Sequence edits to a minibinder against a four helix bundle protein

The target was a bacterial four helix bundle protein, possibly a single domain of it.

Target sequence: MDKPHKKLDVWKLSMELSRRIYHLTAGNPGEGKFGLVPQMRRAAVSVPSNLAKGAARSSDNEFRNFLSIARSSLSELDTQLDLSQQLGFITVESRSEVDGLLTRVDKMLYALYQLKKGIVPSK

Starting binder, the first parent sequence: HIPYTERERARKTEIAADFLEGQYGLTERRAEEIARRVVRRAEENGTKVLRALFEVAYELARDGELDADPEAVRELGRDLVPKD

Structure prediction before any mutation:
Amino acid sequence: MDKPHKKLDVWKLSMELSRRIYHLTAGNPGEGKFGLVPQMRRAAVSVPSNLAKGAARSSDNEFRNFLSIARSSLSELDTQLDLSQQLGFITVESRSEVDGLLTRVDKMLYALYQLKKGIVPSK
Amino acid sequence: HIPYTERERARKTEIAADFLEGQYGLTERRAEEIARRVVRRAEENGTKVLRALFEVAYELARDGELDADPEAVRELGRDLVPKD
């Protein structure tokens, strides 16, 4: 299906981020990481999913709401990655491999949010 | 129309540059150069920054000054810029 969100690089990058989270969380789960893996995967997939929902809307306000949800999911994922590293479920090296992509996706989501808002000074 | 304050112009430039850098893989310097052009056009024409952004990006891609398919730029602009 050819949809507007598929032309956005932020959607493509969020899809790549989701793939990396699935790779990062693959393998036999240790006793302590059973509940965290599904949550991390859900948070990662939520980013491109909410981009798709927002881009399908006809109003800028609705689009911005879904962008806000996507940013929240990205923040949740970042927290879960930090926790996974602190608990020893992933290595510092493995964590750092996704940091650049997380930052780029977040920066683009924020920029797109502001551009759809009409770039009113926020403070 | 009402001219931008310096603070508004700086803020709009920063946001446009962040989008351009991410969407088209530009350096910070190049994205800022293009963003200044975008914001100037939006201010002069009284249009939303997002509309001016895709107008400028299309022109640059058409002229070989942006590494993007001009038709893809135009299609994305039609999808994202509200019709008024």

All structures and binding outcomes here were predicted by computer, not measured.

Trial 1. E8V, I15V and L80D lowered predicted affinity. In the parent sequence, E8 touched target P121, I15 sat among target Y110, A111, Q114, L115 and I119, and L80 lay against target L8 and F63. Shortening I15 or putting a charge beside those greasy residues could have been costly, but the variant had no reliable placement to show which.

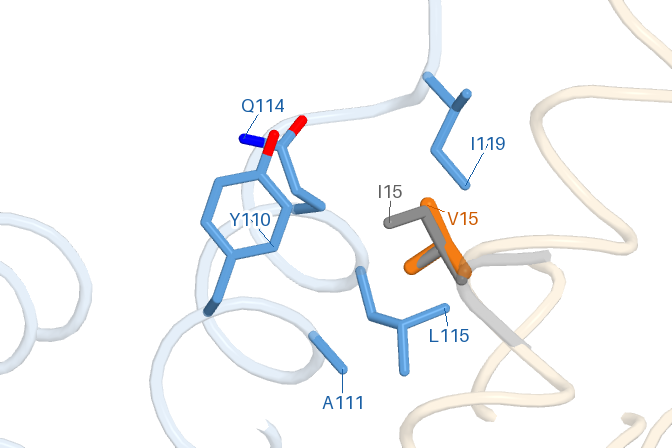
I15V beside target Y110, A111, Q114, L115 and I119, with the old side chain gray, the new one orange and target residues blue. In every panel, a dashed line is a polar contact in that particular model; the description keeps to bonds found in a majority of the models.

Trial 2. With I15T and F19Q, predicted affinity was far lower. Both edits made hydrophobic side chains on binder helix 1 polar, where they had covered target L115. Loss of that nonpolar surface was a plausible cause, though the variant could not be docked with confidence.

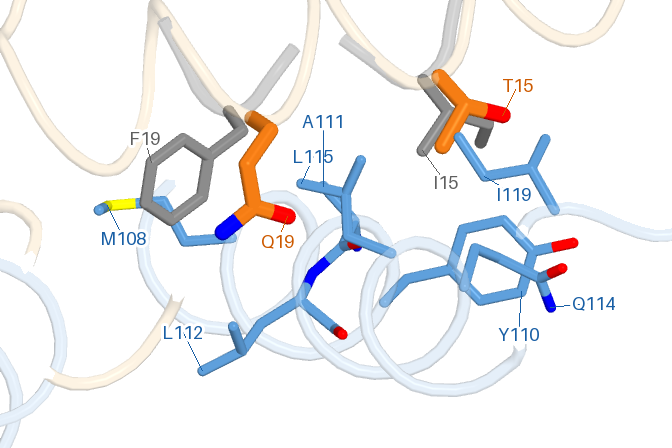
I15T and F19Q, laid onto the earlier design's pose, near target A111, L115 and I119.

Trial 3. E75D and L76N gave lower predicted affinity. On binder helix 4, the shorter D75 no longer reached target K7, and N76 traded leucine's contacts with target K7 and L8 for a hydrogen bond to target D9. That bond apparently did not repay the lost packing.

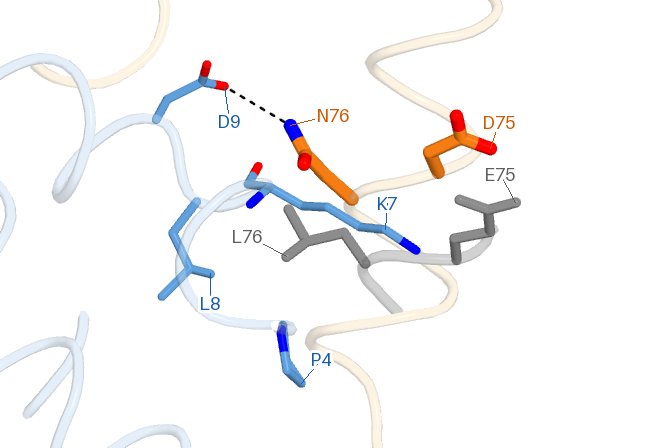
L76N and E75D near target K7, L8 and D9.

Trial 4. R11F and L80Q raised predicted affinity, and the variant became the parent sequence. F11 gave up arginine's hydrogen bond to target Y110 and rested against target Q114. Q80 left target F63 but kept the contact with target L8 and its own backbone hydrogen bond to target K116, adding another bond to that lysine. Binder L50 also met target K116. Either edit could have supplied the gain.

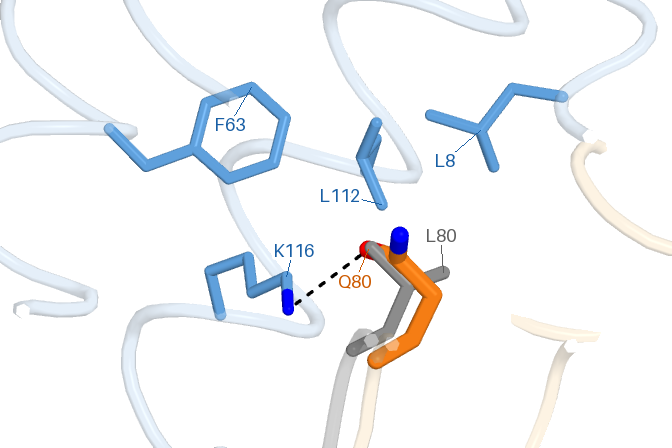
L80Q among target L8, F63 and K116.

Trial 5. Predicted affinity was lower after G22L and Q80I. Binder G22 had made a backbone hydrogen bond to target R104; leucine instead pressed against target R104, K107 and M108, and neighboring binder Q23 lost a hydrogen bond to target D9. I80 retained only the backbone bond to target K116. The added bulk seemingly did not offset the lost polar contacts.

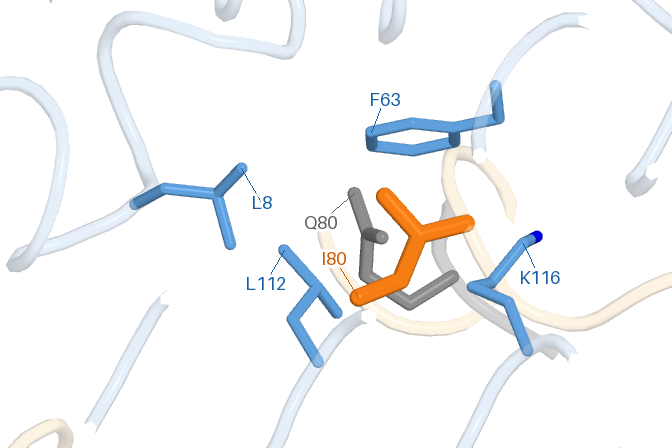
Q80I near target L8, F63 and K116.

Trial 6. I2S and K12A gave higher predicted affinity and were carried forward. Binder position 2 had no stable target contact before or after. A12 lost lysine's hydrogen bond to the backbone of target I119 but still touched that residue. Binder F11 now reached target I119, and binder Y4 and E8 reached target V120, so the smaller side chain may have let the target's tail settle differently against helix 1.

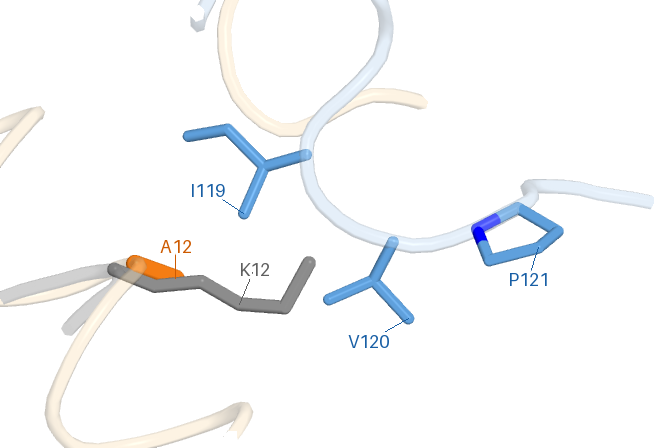
K12A beside target I119, V120 and P121.

Trial 7. E8F, V49P and Q80E sharply lowered predicted affinity. F8 spread from target V120 onto I119 and P121, but P49 lost valine's contact with target L115, and proline may have strained binder helix 3. E80 formed a salt bridge with target K116 while coming close to target D60, a potentially repulsive neighbor.

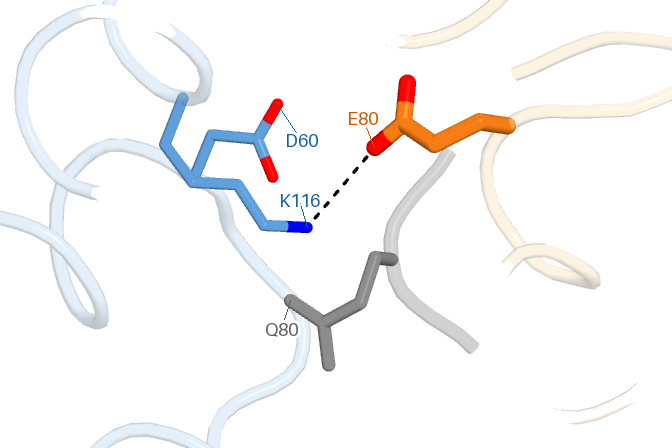
Q80E near target D60 and K116, with the old binder laid onto the new pose.

Trial 8. The combination F19L, E75R and Q80H had much lower predicted affinity. L19 still touched target L115 and added M108, while H80 reached target P4 but kept only its backbone bond to target K116. Binder E75 had formed a salt bridge with target K7 in the parent sequence, and R75 put a positive charge there instead. Repulsion may have contributed, along with hydrogen bonds lost by binder Q23.

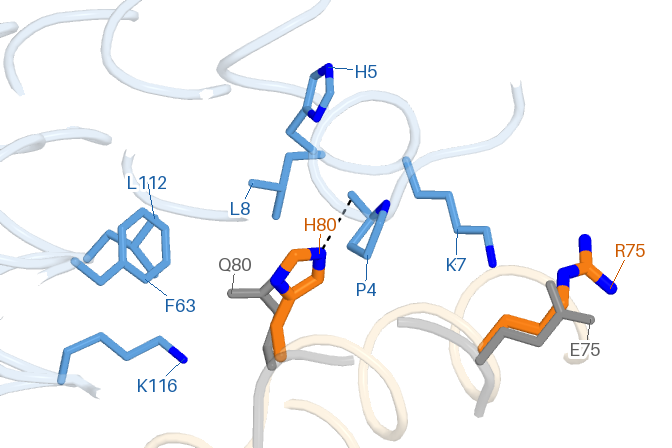
Q80H and E75R near target P4, K7, L8 and K116.

Trial 9. Predicted affinity fell steeply with E8M and F19H. Binder position 8 shifted from target V120 to P121, H19 still met target L115, and binder Q23 lost its bond to the backbone of target K7. These modest changes did not explain so large a drop, though histidine's polar ring may have suited the leucine surface poorly.

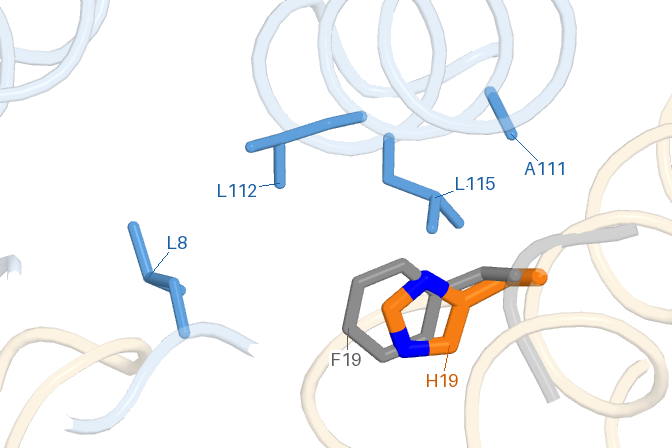
F19H near target L8, A111, L112 and L115.

Trial 10. E21K and E75K left predicted affinity lower. Binder E21 had only grazed target K107, E75 had paired with target K7, and neither new lysine held a contact. The salt bridges from binder D18 to target K107 and binder D79 to target K7 also disappeared, suggesting that added positive charge disturbed both sites.

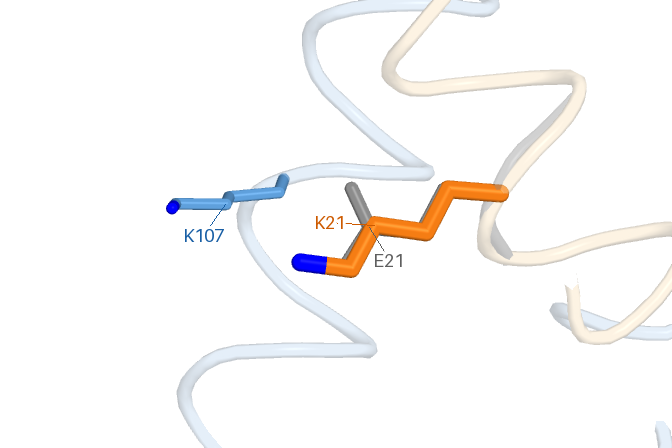
E21K near target K107.

Trial 11. For F19I and L53F, predicted affinity was far lower. Binder F19 had leaned on target L115, which binder L53 only brushed. Both replacements were hydrophobic, so altered shape or crowding was a possible cause, but the model found no dependable pose.

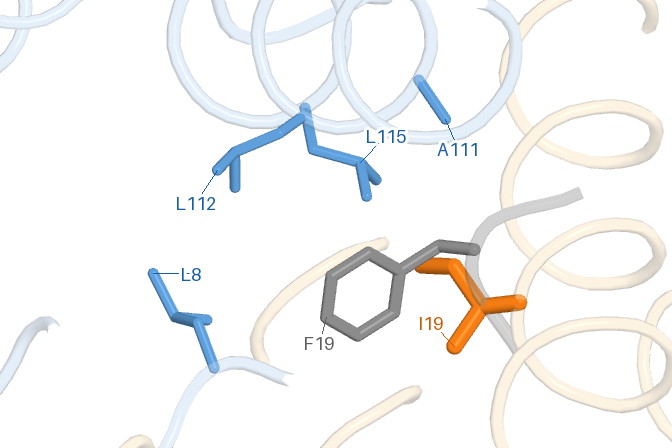
F19I, laid onto the earlier design's pose, near target L8, A111, L112 and L115.

Trial 12. E28G, L76K and Q80F brought a large fall in predicted affinity. Binder position 28 had no lasting target contact either way, though glycine could have weakened helix 2. K76 exchanged packing against target K7 and L8 for a bond to the target K7 backbone, and sat near the like charge of target K12. F80 touched target L8 and L112 but lost glutamine's extra bond to K116. Binder D18 and Q23 lost polar contacts too.

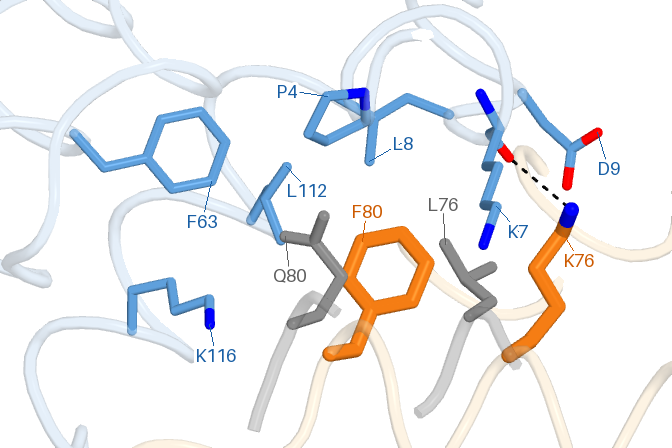
Q80F and L76K near target K7, L8, L112 and K116.

Trial 13. With E8K, E75Q and Q80F, predicted affinity was about unchanged, and the parent sequence stayed. K8 moved from target V120 to K123, Q75 gave up the salt bridge to target K7, and F80 nestled among target P4, L8, A55 and F63. Gains and losses may have cancelled. Since F80 was tolerated here, the other edits became likelier causes of the fall in trial 12.

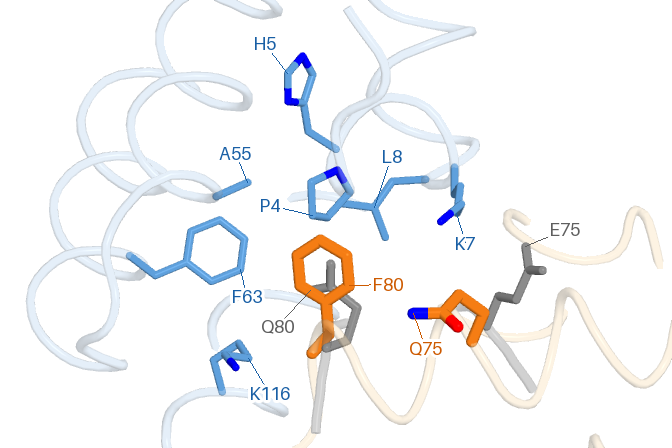
Q80F and E75Q near target P4, K7, L8, A55 and F63.

Trial 14. L50F and D79N made predicted affinity much lower. F50 kept leucine's contacts with target L115 and K116 and added L112. N79 still touched target P4 but, being neutral, lost the salt bridge to target K7. That loss or crowding by the larger ring could have been responsible.

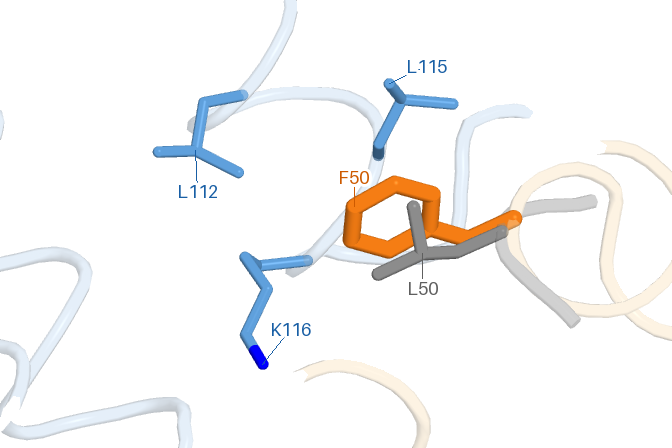
L50F against target L112, L115 and K116.

Trial 15. K48S and Q80L hardly changed predicted affinity and were not kept. Binder K48 had made only marginal contact with target D60, so serine had little to lose. L80 touched target F63 instead of L8 and kept only the backbone bond to target K116. Glutamine thus looked dispensable, hinting that R11F had mattered in trial 4.

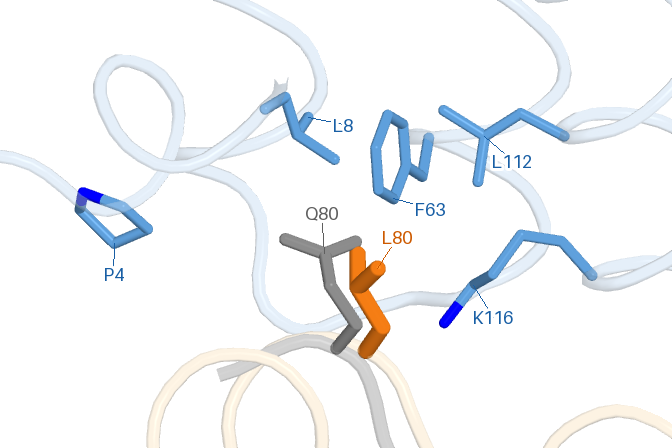
Q80L near target L8, F63 and K116.

Trial 16. Predicted affinity was much lower with G46P, L50I and Q80K. P46 lost a faint contact with target K123 and may have stiffened a binder loop. I50 held target L115 but not K116. K80 moved from target L8 to P4, retaining just the backbone bond to target K116. Any of these could have hurt.

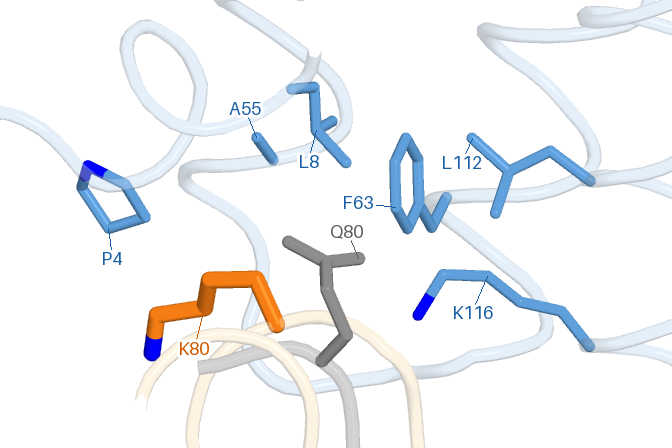
Q80K near target P4, L8 and K116.

Trial 17. P3E, Y4S and A12K resulted in lower predicted affinity. Binder position 3 remained without a stable contact, and K12 touched target I119 as alanine had, without regaining its earlier hydrogen bond. S4 lost tyrosine's contact with target V120, as did binder E8. This fitted a preference for alanine at binder position 12 without isolating it.

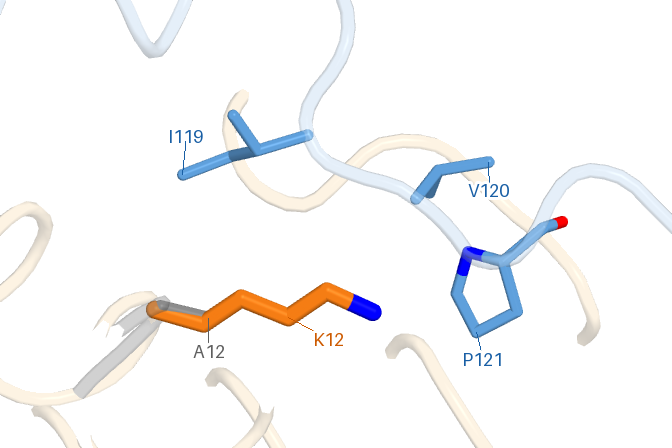
A12K beside target I119, V120 and P121.

Trial 18. F11V, D79W and Q80A yielded lower predicted affinity. V11 lost target Q114 and only skimmed I119, while A80 kept just the backbone bond to target K116. W79 covered target P4, L8, A55 and F63 but gave up the salt bridge to K7. Its broad contact apparently could not make up for these losses.

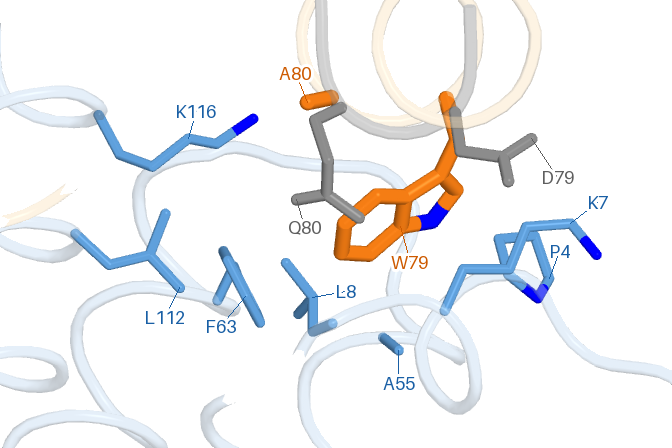
D79W and Q80A near target P4, K7, L8, F63 and K116.

Trial 19. Predicted affinity was higher with Y4E, E43Q and K48R, which were all kept. E4 lost tyrosine's contact with target V120. Q43, where glutamate had made no steady contact, lay along target P121 and S122 and hydrogen bonded to the S122 backbone. R48 turned a marginal contact with target D60 into a salt bridge and touched target G118. The target's tail left binder F11 and A12 and met binder V39, and its new hold on helix 2 may have helped.

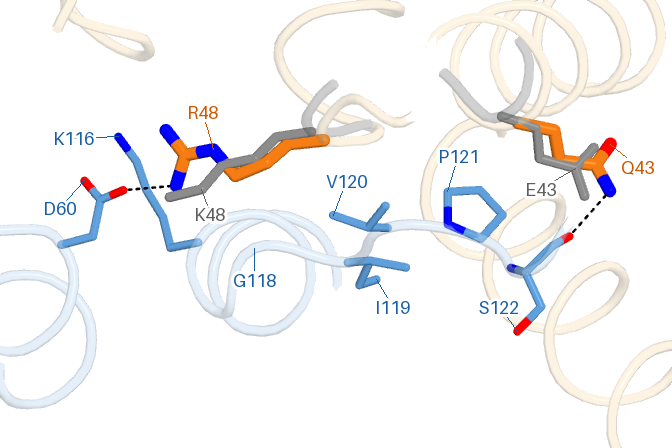
K48R and E43Q near target D60, G118, P121 and S122.

The trial 19 variant was the best overall, with a confidently modelled interface and far higher predicted affinity than the start. It carried I2S, Y4E, R11F, K12A, E43Q, K48R and L80Q.

Final binder: HSPETERERAFATEIAADFLEGQYGLTERRAEEIARRVVRRAQENGTRVLRALFEVAYELARDGELDADPEAVRELGRDQVPKD

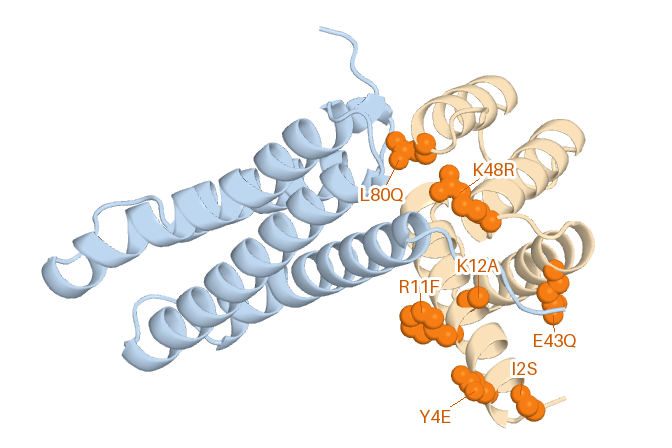
The final complex, with the target pale blue, the binder pale orange and side chains that differ from the start as orange spheres.

Although no edit was tested alone, the predictions favored a hydrophobic center of binder I15, F19, V49 and L50 around target L115, with F11 against target Q114 and L76 against target K7 and L8. Around it they favored acidic D18 and D79 facing target K107 and K7, Q23 hydrogen bonding to target K7 and D9, Q43 along the target's tail, and R48 paired with target D60. Alanine appeared to suit binder position 12. Position 80 bonded to target K116 through its backbone and accommodated glutamine, leucine or, in one setting, phenylalanine. The predictions disfavored variants that shrank, reshaped or added polarity to the hydrophobic center, put proline at binder position 46 or 49, removed the charge of D79, or placed positive charge near target K7 and K107.